Nanobody design notes: Ferrous iron transport protein A

The target is Ferrous iron transport protein A from Bacteria.

Target sequence: MTLDKAKRGQLIEILNIPDSSIRAQAIRLGICEGARLICAEKLPAGPIVLQNKMQEVAIGRRLAETIEVKAV

Starting nanobody, numbered sequentially along the chain: QVQLVESGGGPVEAGGSLRLSCAASGRTSSTYDMAWFRQAPGKEREFLSVLYWSADITSIADSVKGRFTMSRDPAKITVYLQMNGLKPEDTAVYYCAAFSSSSSGFVNDPSDYDDWGQGTQVTVSS

In silico complex, binder last:
């Protein structure tokens, strides 16, 4: 599924970030393929907030539509 | 486009407090979330906090968690950054920025923001 389909409170694993420059940007922010994060907030028509113990990153809705994840 | 005006910066002694304000105005076709960044001399802009406007939810960067808090005035399009326990290392230009709800970027990355205030200088003396 795509990240924009995740539900609040759901633990997800990042499967694929297709754009290589976005993937590099995500790594600098602490997100990589294989990372497991909780969908901490899903704002109506707004960013998807992901967190783990070490970090919190928020992803714009249009970008979230391109990121492949799975429920864990 | 949204227009952003920061205020409330200035000199302050170490251990002191300041409250920054950012007033938003202008035409917009979408809802904006409001963020604070800072840029110390010779450094890149650092994410500090964001307020997700529709939900009135804030996130604070770990580097300032416990000292800085973000809030809003819902009667105005205005957000605040309350800074307590200020240190000389907090000396920087503080920027307000707006993130489009439909953006294709990362909220925590300054390169994904198009709308910025001109900044307000905070100088913390030891």
């Amino acid at each position: 599924m795509t990240l924009d389909k995740a539900k609040r409170g759901q633990l997800i694993e990042i499967l694929n970030i297709p754009d290589s420059s976005i993937r590099a940007q995500a790594i600098r922010l602490g997100i990589c393929e294989g990372a497991r994060l909780i969908c901490a907030e899903k704002l109506p028509a707004g960013p998807i907030v992901l967190q783990n113990k070490m970090q919190e990153v928020a992803i714009g809705r249009r970008l979230a539509e391109t990121i492949e994840v799975k429920a864990v | 486009q949204v227009q952003l005006v920061e205020s409330g910066g200035g000199p302050v002694e170490a251990g002191g407090s300041l409250r920054l304000s950012c007033a938003a105005s202008g035409r917009t076709s979408s809802t904006y979330d409001m963020a604070w960044f800072r840029q110390a001399p010779g450094k890149e802009r650092e994410f500090l906090s964001v307020l997700y406007w529709s939900a009135d939810i804030t996130s604070i960067a770990d580097s300032v968690k416990g000292r800085f808090t973000m809030s809003r005035d819902p009667a105005k399009i205005t957000v605040y950054l309350q800074m307590n326990g200020l240190k000389p290392e907090d000396t920087a230009v503080y920027y307000c920025a707006a993130f489009s709800s439909s953006s294709s970027g990362f909220v925590n990355d300054p390169s994904d923001y198009d709308d910025w205030g001109q900044g307000t200088q905070v100088t913390v003396s030891s």

All structures and all changes in binding described here were computed; none was measured.

1. The first round combined Phe99Arg + Ser101Val + Gly105Phe, all in CDR3. In the starting nanobody, which served as the reference, Phe99 lay against target Pro47 and Gly60, Ser101 only grazed Ala45, Gly46 and Arg61, and Gly105 paired backbone to backbone with target Gly60. Computed binding went down, and the model could not place the triple variant reliably. Arginine probably replaces a nonpolar ring poorly at position 99, though the three replacements were not separated. The reference stayed as it was.

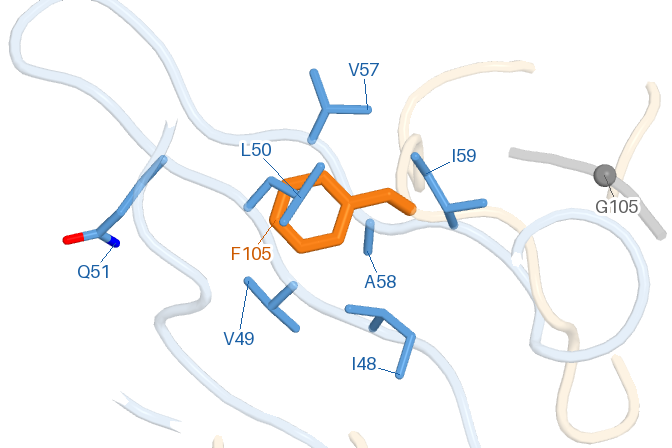
Gly105Phe in close-up, with the old side chain in gray, the new one in orange and target residues, including Val57, Ala58 and Ile59, in blue. These views use one predicted model apiece and draw its polar contacts as dashes; the text follows the consensus of the predictions, so the two can differ.

2. Ser101Asp + Gly105Asn returned to two of the same CDR3 positions. Ser101 had only light contact with target Ala45, Gly46 and Arg61, while Gly105 held its backbone hydrogen bond with Gly60. Again computed binding went down, with no trustworthy placement for the variant. Glycine has no side chain, so one added at 105 may crowd the backbone pairing with Gly60. The starting nanobody remained the reference.

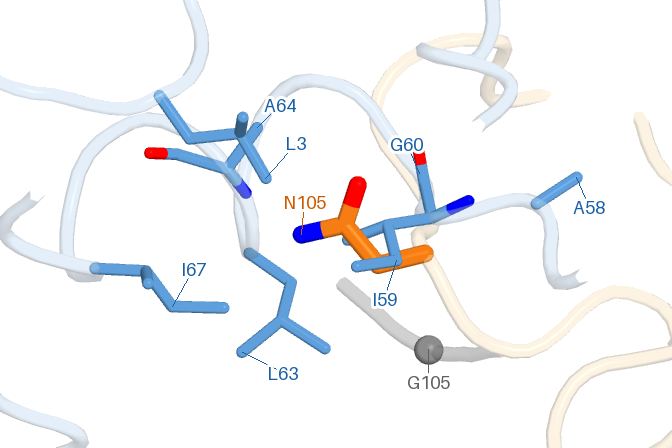
Gly105Asn in close-up, with target Ala58, Ile59, Gly60 and Leu63 among the residues drawn.

3. Phe106His + Val107Met changed two neighbors in CDR3. Phe106 was buried among target Ile22, Gln25, Ala26, Leu29, Val57, Ile59 and Leu63. Val107 rested on Pro47 and Ala58 and shared a backbone-to-backbone hydrogen bond with Ala58. The pair took computed binding down, and its pose was unreliable. Histidine is more polar than phenylalanine, which may suit this mostly nonpolar pocket less well. Neither replacement was kept.

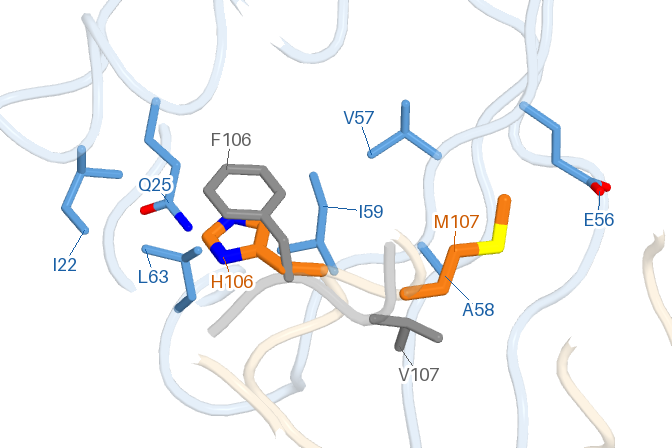
Phe106His and Val107Met in close-up, with target Ile22, Gln25, Val57, Ala58, Ile59 and Leu63 among the residues drawn.

4. Phe106Met + Val107Ala + Asp109Asn came next. Phe106 and Val107 still had the contacts described in round 3, and Asp109 both hydrogen-bonded to and lay against target Gln25. Computed binding went down once more. Without a dependable pose there are no new contacts to read, and the result has no clear explanation: methionine is nonpolar too, and asparagine can still hydrogen-bond. The reference did not change.

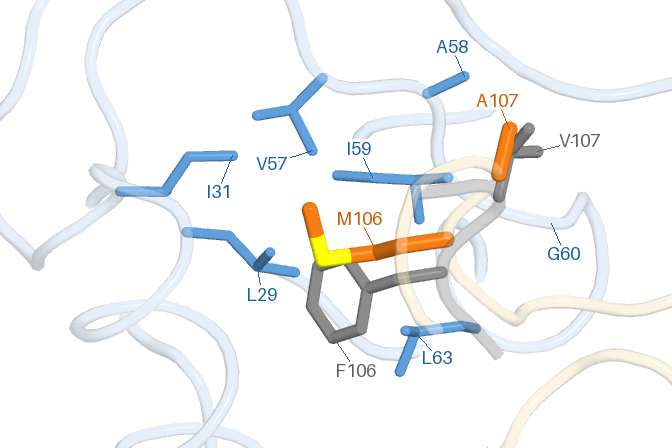
Phe106Met and Val107Ala in close-up, with target Leu29, Val57, Ala58, Ile59 and Leu63 among the residues drawn.

5. Asp33Gly + Tyr52Gly + Ile57Leu moved to CDR1 and CDR2. Asp33 lightly touched target Pro47, Tyr52 covered Leu43, Pro47 and Val49, and Ile57 sat against Glu41. The outcome was computed binding going down, with the variant's position left uncertain. Tyr52Gly removes a whole aromatic side chain from a nonpolar patch, a likely contributor, but the other two replacements cannot be excluded. The starting nanobody was retained.

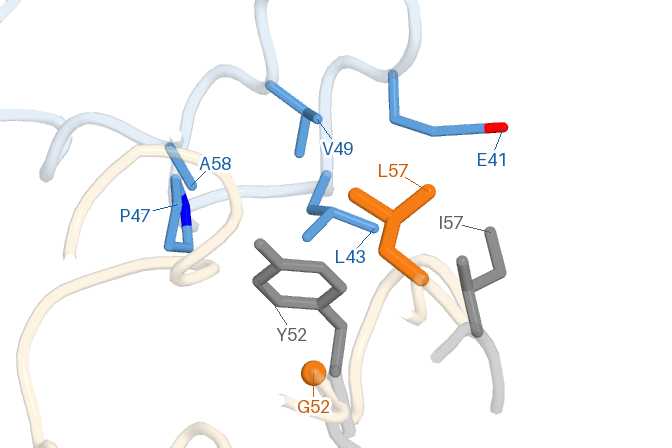
Tyr52Gly and Ile57Leu in close-up, with target Glu41, Leu43, Pro47, Val49 and Ala58.

6. Ser101Lys + Ser104Pro replaced two CDR3 serines with little contact: Ser101 near target Ala45, Gly46 and Arg61, and Ser104 near Arg62 and Leu63. Computed binding went down, and no reliable arrangement emerged. Lysine would bring positive charge close to the positively charged Arg61, so repulsion is one possible reason. The reference was unchanged.

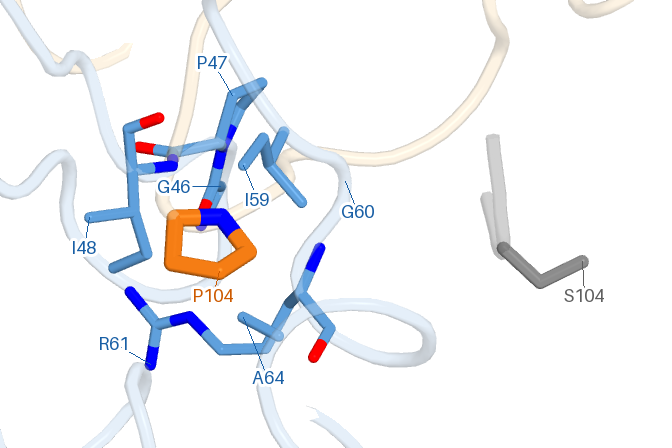
Ser104Pro in close-up, with target Ile59, Gly60 and Arg61 among the residues drawn.

7. Ser102Asp + Ser104Tyr + Asn108Gln altered three CDR3 positions. The backbone of Ser102 hydrogen-bonded to target Arg62, Ser104 brushed Arg62 and Leu63, and the side chain of Asn108 hydrogen-bonded to the backbone of Glu56 and Ala58. Computed binding went up by a large margin. Asp102 now lay against Arg62, and Tyr104 against Arg62, Leu63 and Thr66. Gln108 reached Val57 and kept its bond to the backbone of Ala58, though not the one to Glu56, while Phe99 lost its contact with Pro47. The larger side chains probably helped by covering more of the target, but their shares are unknown. All three replacements entered the reference.

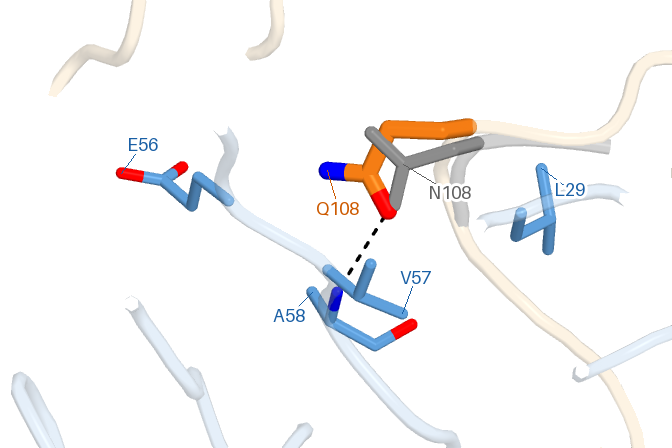
Asn108Gln in close-up, with target Leu29, Glu56, Val57 and Ala58.

8. Gly105Tyr + Phe106Tyr were tried on this new reference. Gly105 still paired with the backbone of target Gly60, and Phe106 still filled the pocket from Ile22 to Leu63. Computed binding went down sharply, and the pose could not be trusted. Tyrosine adds a polar hydroxyl to the ring at 106 and a bulky side chain at 105; either could be at fault. The design from round 7 stayed the reference.

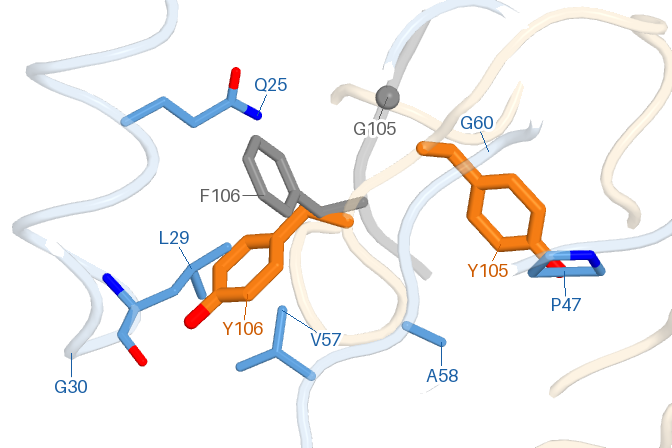
Gly105Tyr and Phe106Tyr in close-up, with target Gln25, Leu29, Val57, Ala58 and Gly60 among the residues drawn.

9. Asp33Glu + Ser101Gly paired CDR1 with CDR3. Asp33 made slight contact with target Pro47, and Ser101, in this reference, shared a backbone-to-backbone hydrogen bond with Arg61. Computed binding went up. Glu33 settled against Pro47, plausibly because its side chain is longer, and Gly101 preserved the bond to Arg61. Asp102 lost its contact with Arg62, so that contact was not needed for the gain. Both replacements were carried forward.

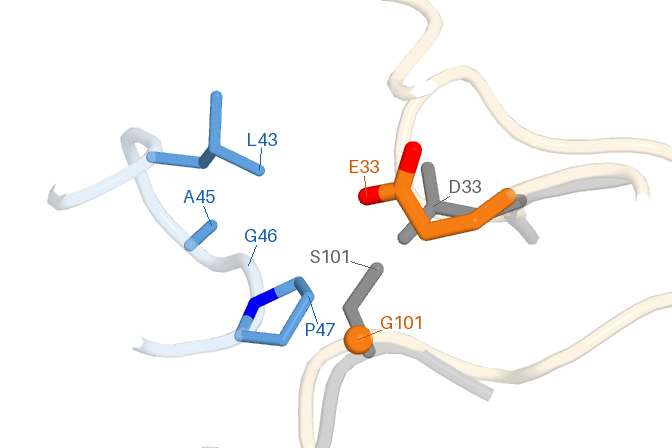
Asp33Glu and Ser101Gly in close-up, with target Leu43, Ala45, Gly46 and Pro47.

10. Ser100Pro + Phe106Ile + Asp109Ser followed. Ser100 had no lasting contact with the target, Phe106 occupied its nonpolar pocket, and Asp109 hydrogen-bonded to and lay against Gln25. Computed binding went up again. Ile106 touched only Ala26, Leu29 and Ile59, Ser109 kept the hydrogen bond to Gln25, and Pro100 still met nothing steadily. Elsewhere, Tyr104 gained a hydrogen bond to Asp19 and Gln108 gained contact with Leu29. Those gains may have offset the smaller footprint at 106, though the contacts do not settle it. The three replacements joined the reference.

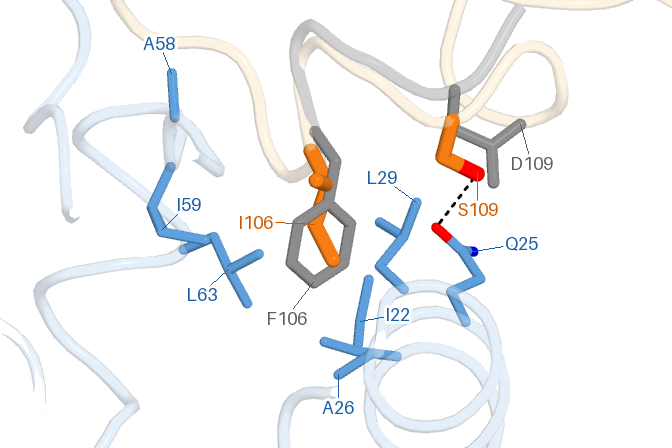
Phe106Ile and Asp109Ser in close-up, with target Gln25, Ala26, Leu29 and Ile59 among the residues drawn.

11. Ser111Lys + Asp112Pro lay at the end of CDR3. Ser111 grazed target Gln25, and Asp112 hydrogen-bonded to it. Computed binding went down by a wide margin. Lys111 found no stable partner, and Pro112 made only a faint contact with Val49. Proline's side chain cannot hydrogen-bond, so losing the link to Gln25 is a likely factor. The round 10 design was kept.

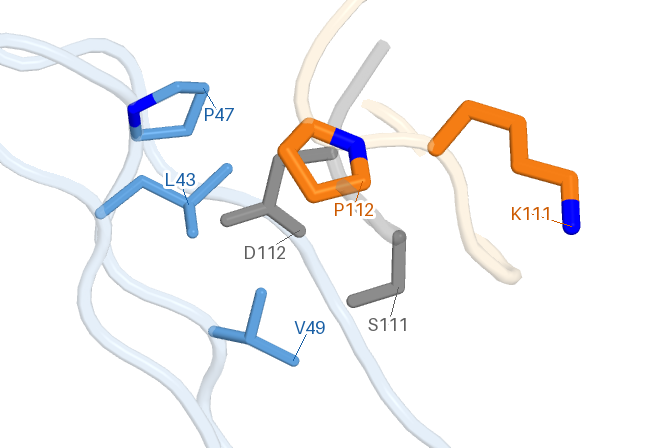
Ser111Lys and Asp112Pro in close-up, with target Leu43, Pro47 and Val49.

12. Ile57Leu + Ser103Asn + Ile106Glu spanned CDR2 and CDR3. Ile57 rested on target Glu41, Ser103 skimmed Gly60, Arg61, Arg62 and Leu63, and Ile106 sat against Ala26, Leu29 and Ile59. Computed binding went down heavily, with no credible placement. A charged glutamate is a poor match for the nonpolar surroundings of 106, which probably mattered. The reference held.

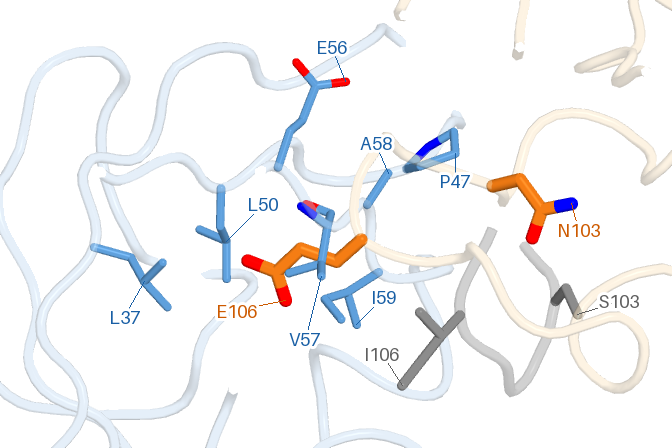
Ser103Asn and Ile106Glu in close-up, with target Val57, Ala58 and Ile59 among the residues drawn.

13. Gly101Phe + Asp112Thr revisited two positions. Gly101 shared a backbone hydrogen bond with target Arg61, and Asp112 hydrogen-bonded to Gln25. The computed effect was large: binding went down. Phe101 lay on Ala45 without the bond to Arg61, and Thr112 merely grazed Gln25. Ile106 gained contact with Gln25, but Phe99 lost Gly60. Two lost hydrogen bonds may outweigh the added nonpolar contact. Both replacements were dropped.

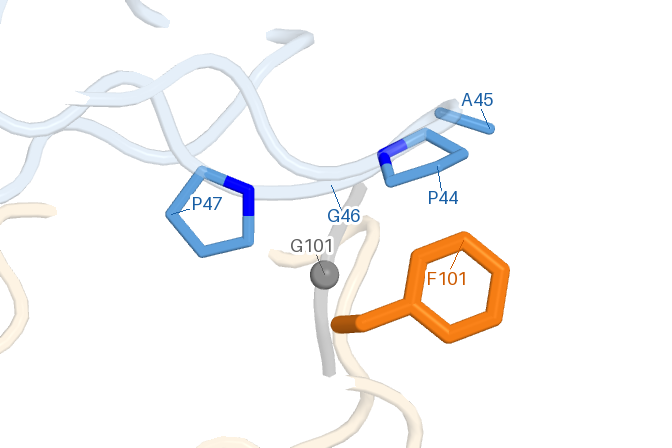
Gly101Phe in close-up, with target Pro44, Ala45, Gly46 and Pro47.

14. Ile57Leu + Ile106Trp were applied together. Ile57 lay against target Glu41, and Ile106 against Ala26, Leu29 and Ile59. Computed binding went down steeply. Leu57 nevertheless kept Glu41, and Trp106 added Ile22, Gln25 and Leu63 to the contacts of Ile106. Tyr104 lost its hydrogen bond to Asp19, which may have contributed, but the contacts do not fully explain so large a drop. Ile57 and Ile106 stayed in the reference.

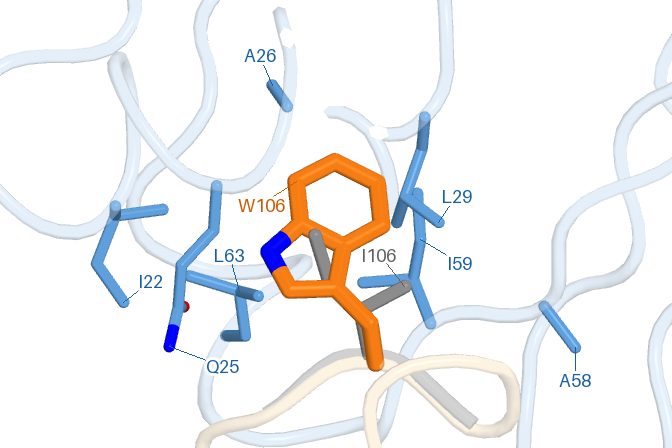
Ile106Trp in close-up, with target Ile22, Gln25, Ala26, Leu29, Ala58, Ile59 and Leu63.

15. Tyr104Leu + Asp112Gly affected two hydrogen-bonding residues. Tyr104 bonded to target Asp19 and lay against Asp19, Ile22, Arg62 and Leu63; Asp112 bonded to Gln25. Computed binding went down by a large amount, and the pose was not dependable. Neither leucine nor glycine has a side chain able to hydrogen-bond, a probable reason for the loss. The reference remained the round 10 design.

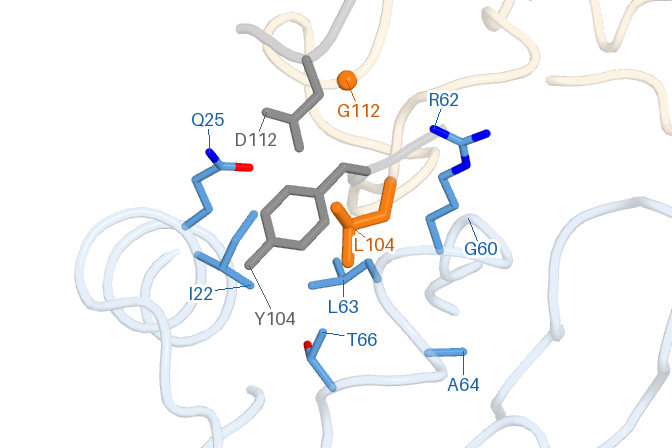
Tyr104Leu and Asp112Gly in close-up, with target Ile22, Gln25, Arg62 and Leu63 among the residues drawn.

16. Thr31Ser + Ser54Asn + Gln108His covered all three CDRs. Thr31 had no steady contact, Ser54 scarcely met target Pro44, and Gln108 lay on Leu29 and Val57 while its side chain hydrogen-bonded to the backbone of Ala58. Computed binding went down. His108 retained all of those contacts and added Glu56 and Ala58, while Ser31 and Asn54 had no steady contact. Nothing in these contacts accounts for the decline. No replacement was adopted.

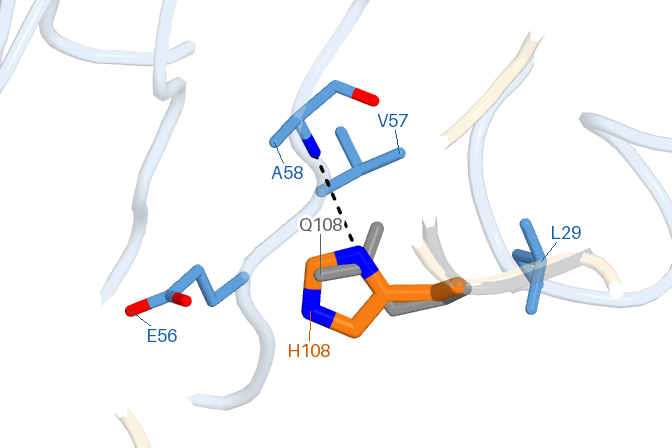
Gln108His in close-up, with target Leu29, Glu56, Val57 and Ala58.

17. Phe99Leu + Val107Ile were both nonpolar-for-nonpolar replacements. Phe99 lay on target Pro47 and Gly60; Val107 lay on Pro47 and Ala58 and paired with the backbone of Ala58. Computed binding went down. Ile107 kept every contact of Val107, whereas Leu99 held none steadily. That points toward losing the aromatic ring at 99, without proving it. The reference was not altered.

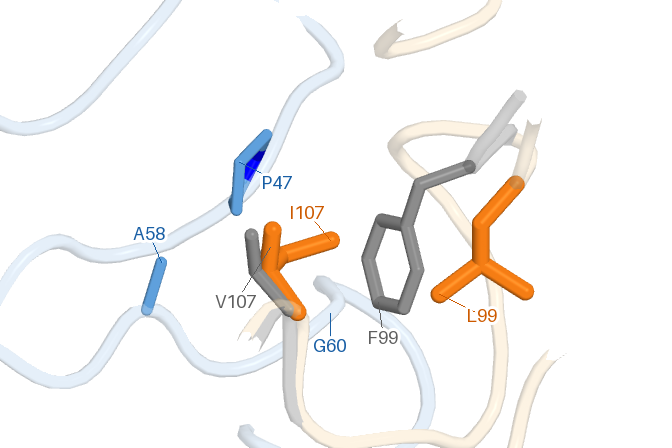
Phe99Leu and Val107Ile in close-up, with target Pro47, Ala58 and Gly60.

18. Ser54Tyr + Phe99Val joined CDR2 to CDR3. Ser54 had a marginal contact with target Pro44, and Phe99 still lay on Pro47 and Gly60. Computed binding went down by a large margin, and the variant had no dependable pose. Valine is smaller than phenylalanine and lacks its ring, so weaker cover of Pro47 is a reasonable suspicion; Tyr54 may also have contributed.

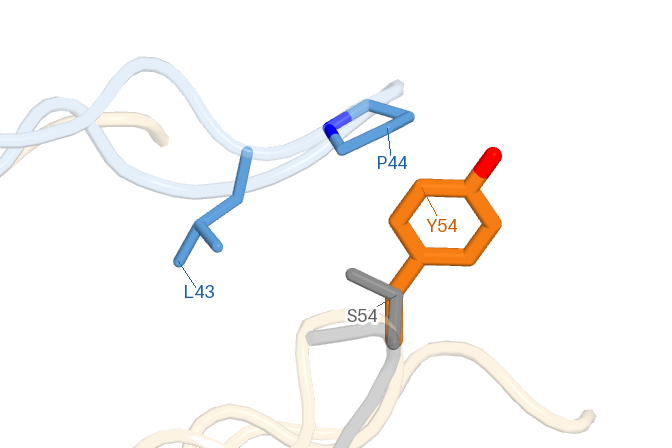
Ser54Tyr in close-up, with target Leu43 and Pro44.

The best design overall was the one from round 10. It carries Asp33Glu + Ser100Pro + Ser101Gly + Ser102Asp + Ser104Tyr + Phe106Ile + Asn108Gln + Asp109Ser, and its computed binding is far above that of the starting nanobody.

Final nanobody: QVQLVESGGGPVEAGGSLRLSCAASGRTSSTYEMAWFRQAPGKEREFLSVLYWSADITSIADSVKGRFTMSRDPAKITVYLQMNGLKPEDTAVYYCAAFPGDSYGIVQSPSDYDDWGQGTQVTVSS

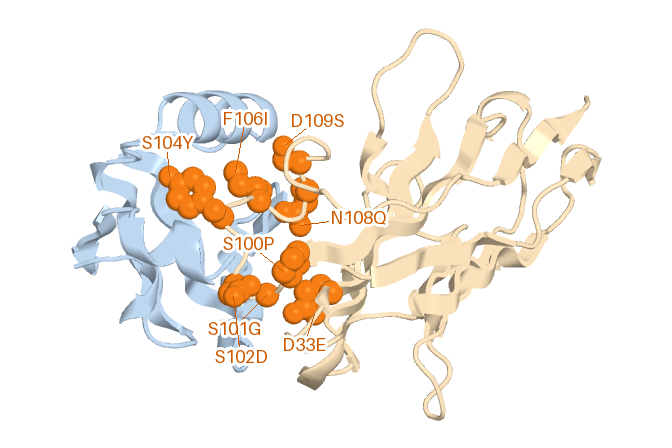
The whole final complex, with the target in pale blue, the binder in pale orange and the side chains that differ from the start as orange spheres.

What this target wants from a binder

The predictions favor a CDR3 that fills a nonpolar pocket while pairing with the target's backbone. Position 106 faces target Ala26, Leu29 and Ile59 and calls for a nonpolar side chain. Isoleucine sits there in the best design, but being nonpolar is not enough, since methionine and tryptophan both appeared in losing combinations. Polar or charged replacements there also lost.

Glycine is favored at 105, beside target Gly60: phenylalanine, asparagine and tyrosine all came with losses. Glycine also served well at 101, where the backbone meets Arg61. At 99, phenylalanine against Pro47 and Gly60 looks worth keeping, as arginine, leucine and valine each accompanied a decline. Valine remains the safest choice at 107, though no replacement there was tested alone.

Around this core, the predictions favor side chains that hydrogen-bond: tyrosine at 104 for Asp19, glutamine at 108 for the backbone of Ala58, and serine at 109 and aspartate at 112 for Gln25. Every replacement of Asp112 came with a large loss, always alongside another change. In CDR1 and CDR2, glutamate at 33 touches Pro47, tyrosine at 52 covers Leu43, Val49 and Ala58, isoleucine at 57 meets Glu41, and serine at 59 hydrogen-bonds to Glu56.

What to avoid, on this evidence, is charge in the pocket at 106, side chains at 105, and trading away hydrogen bonds to Gln25 or Asp19. Extra contact alone is a weak guide: Trp106 and His108 both touched more of the target in designs predicted to bind less well. Because nearly every round mixed replacements, these lessons are best treated as leads to test one at a time.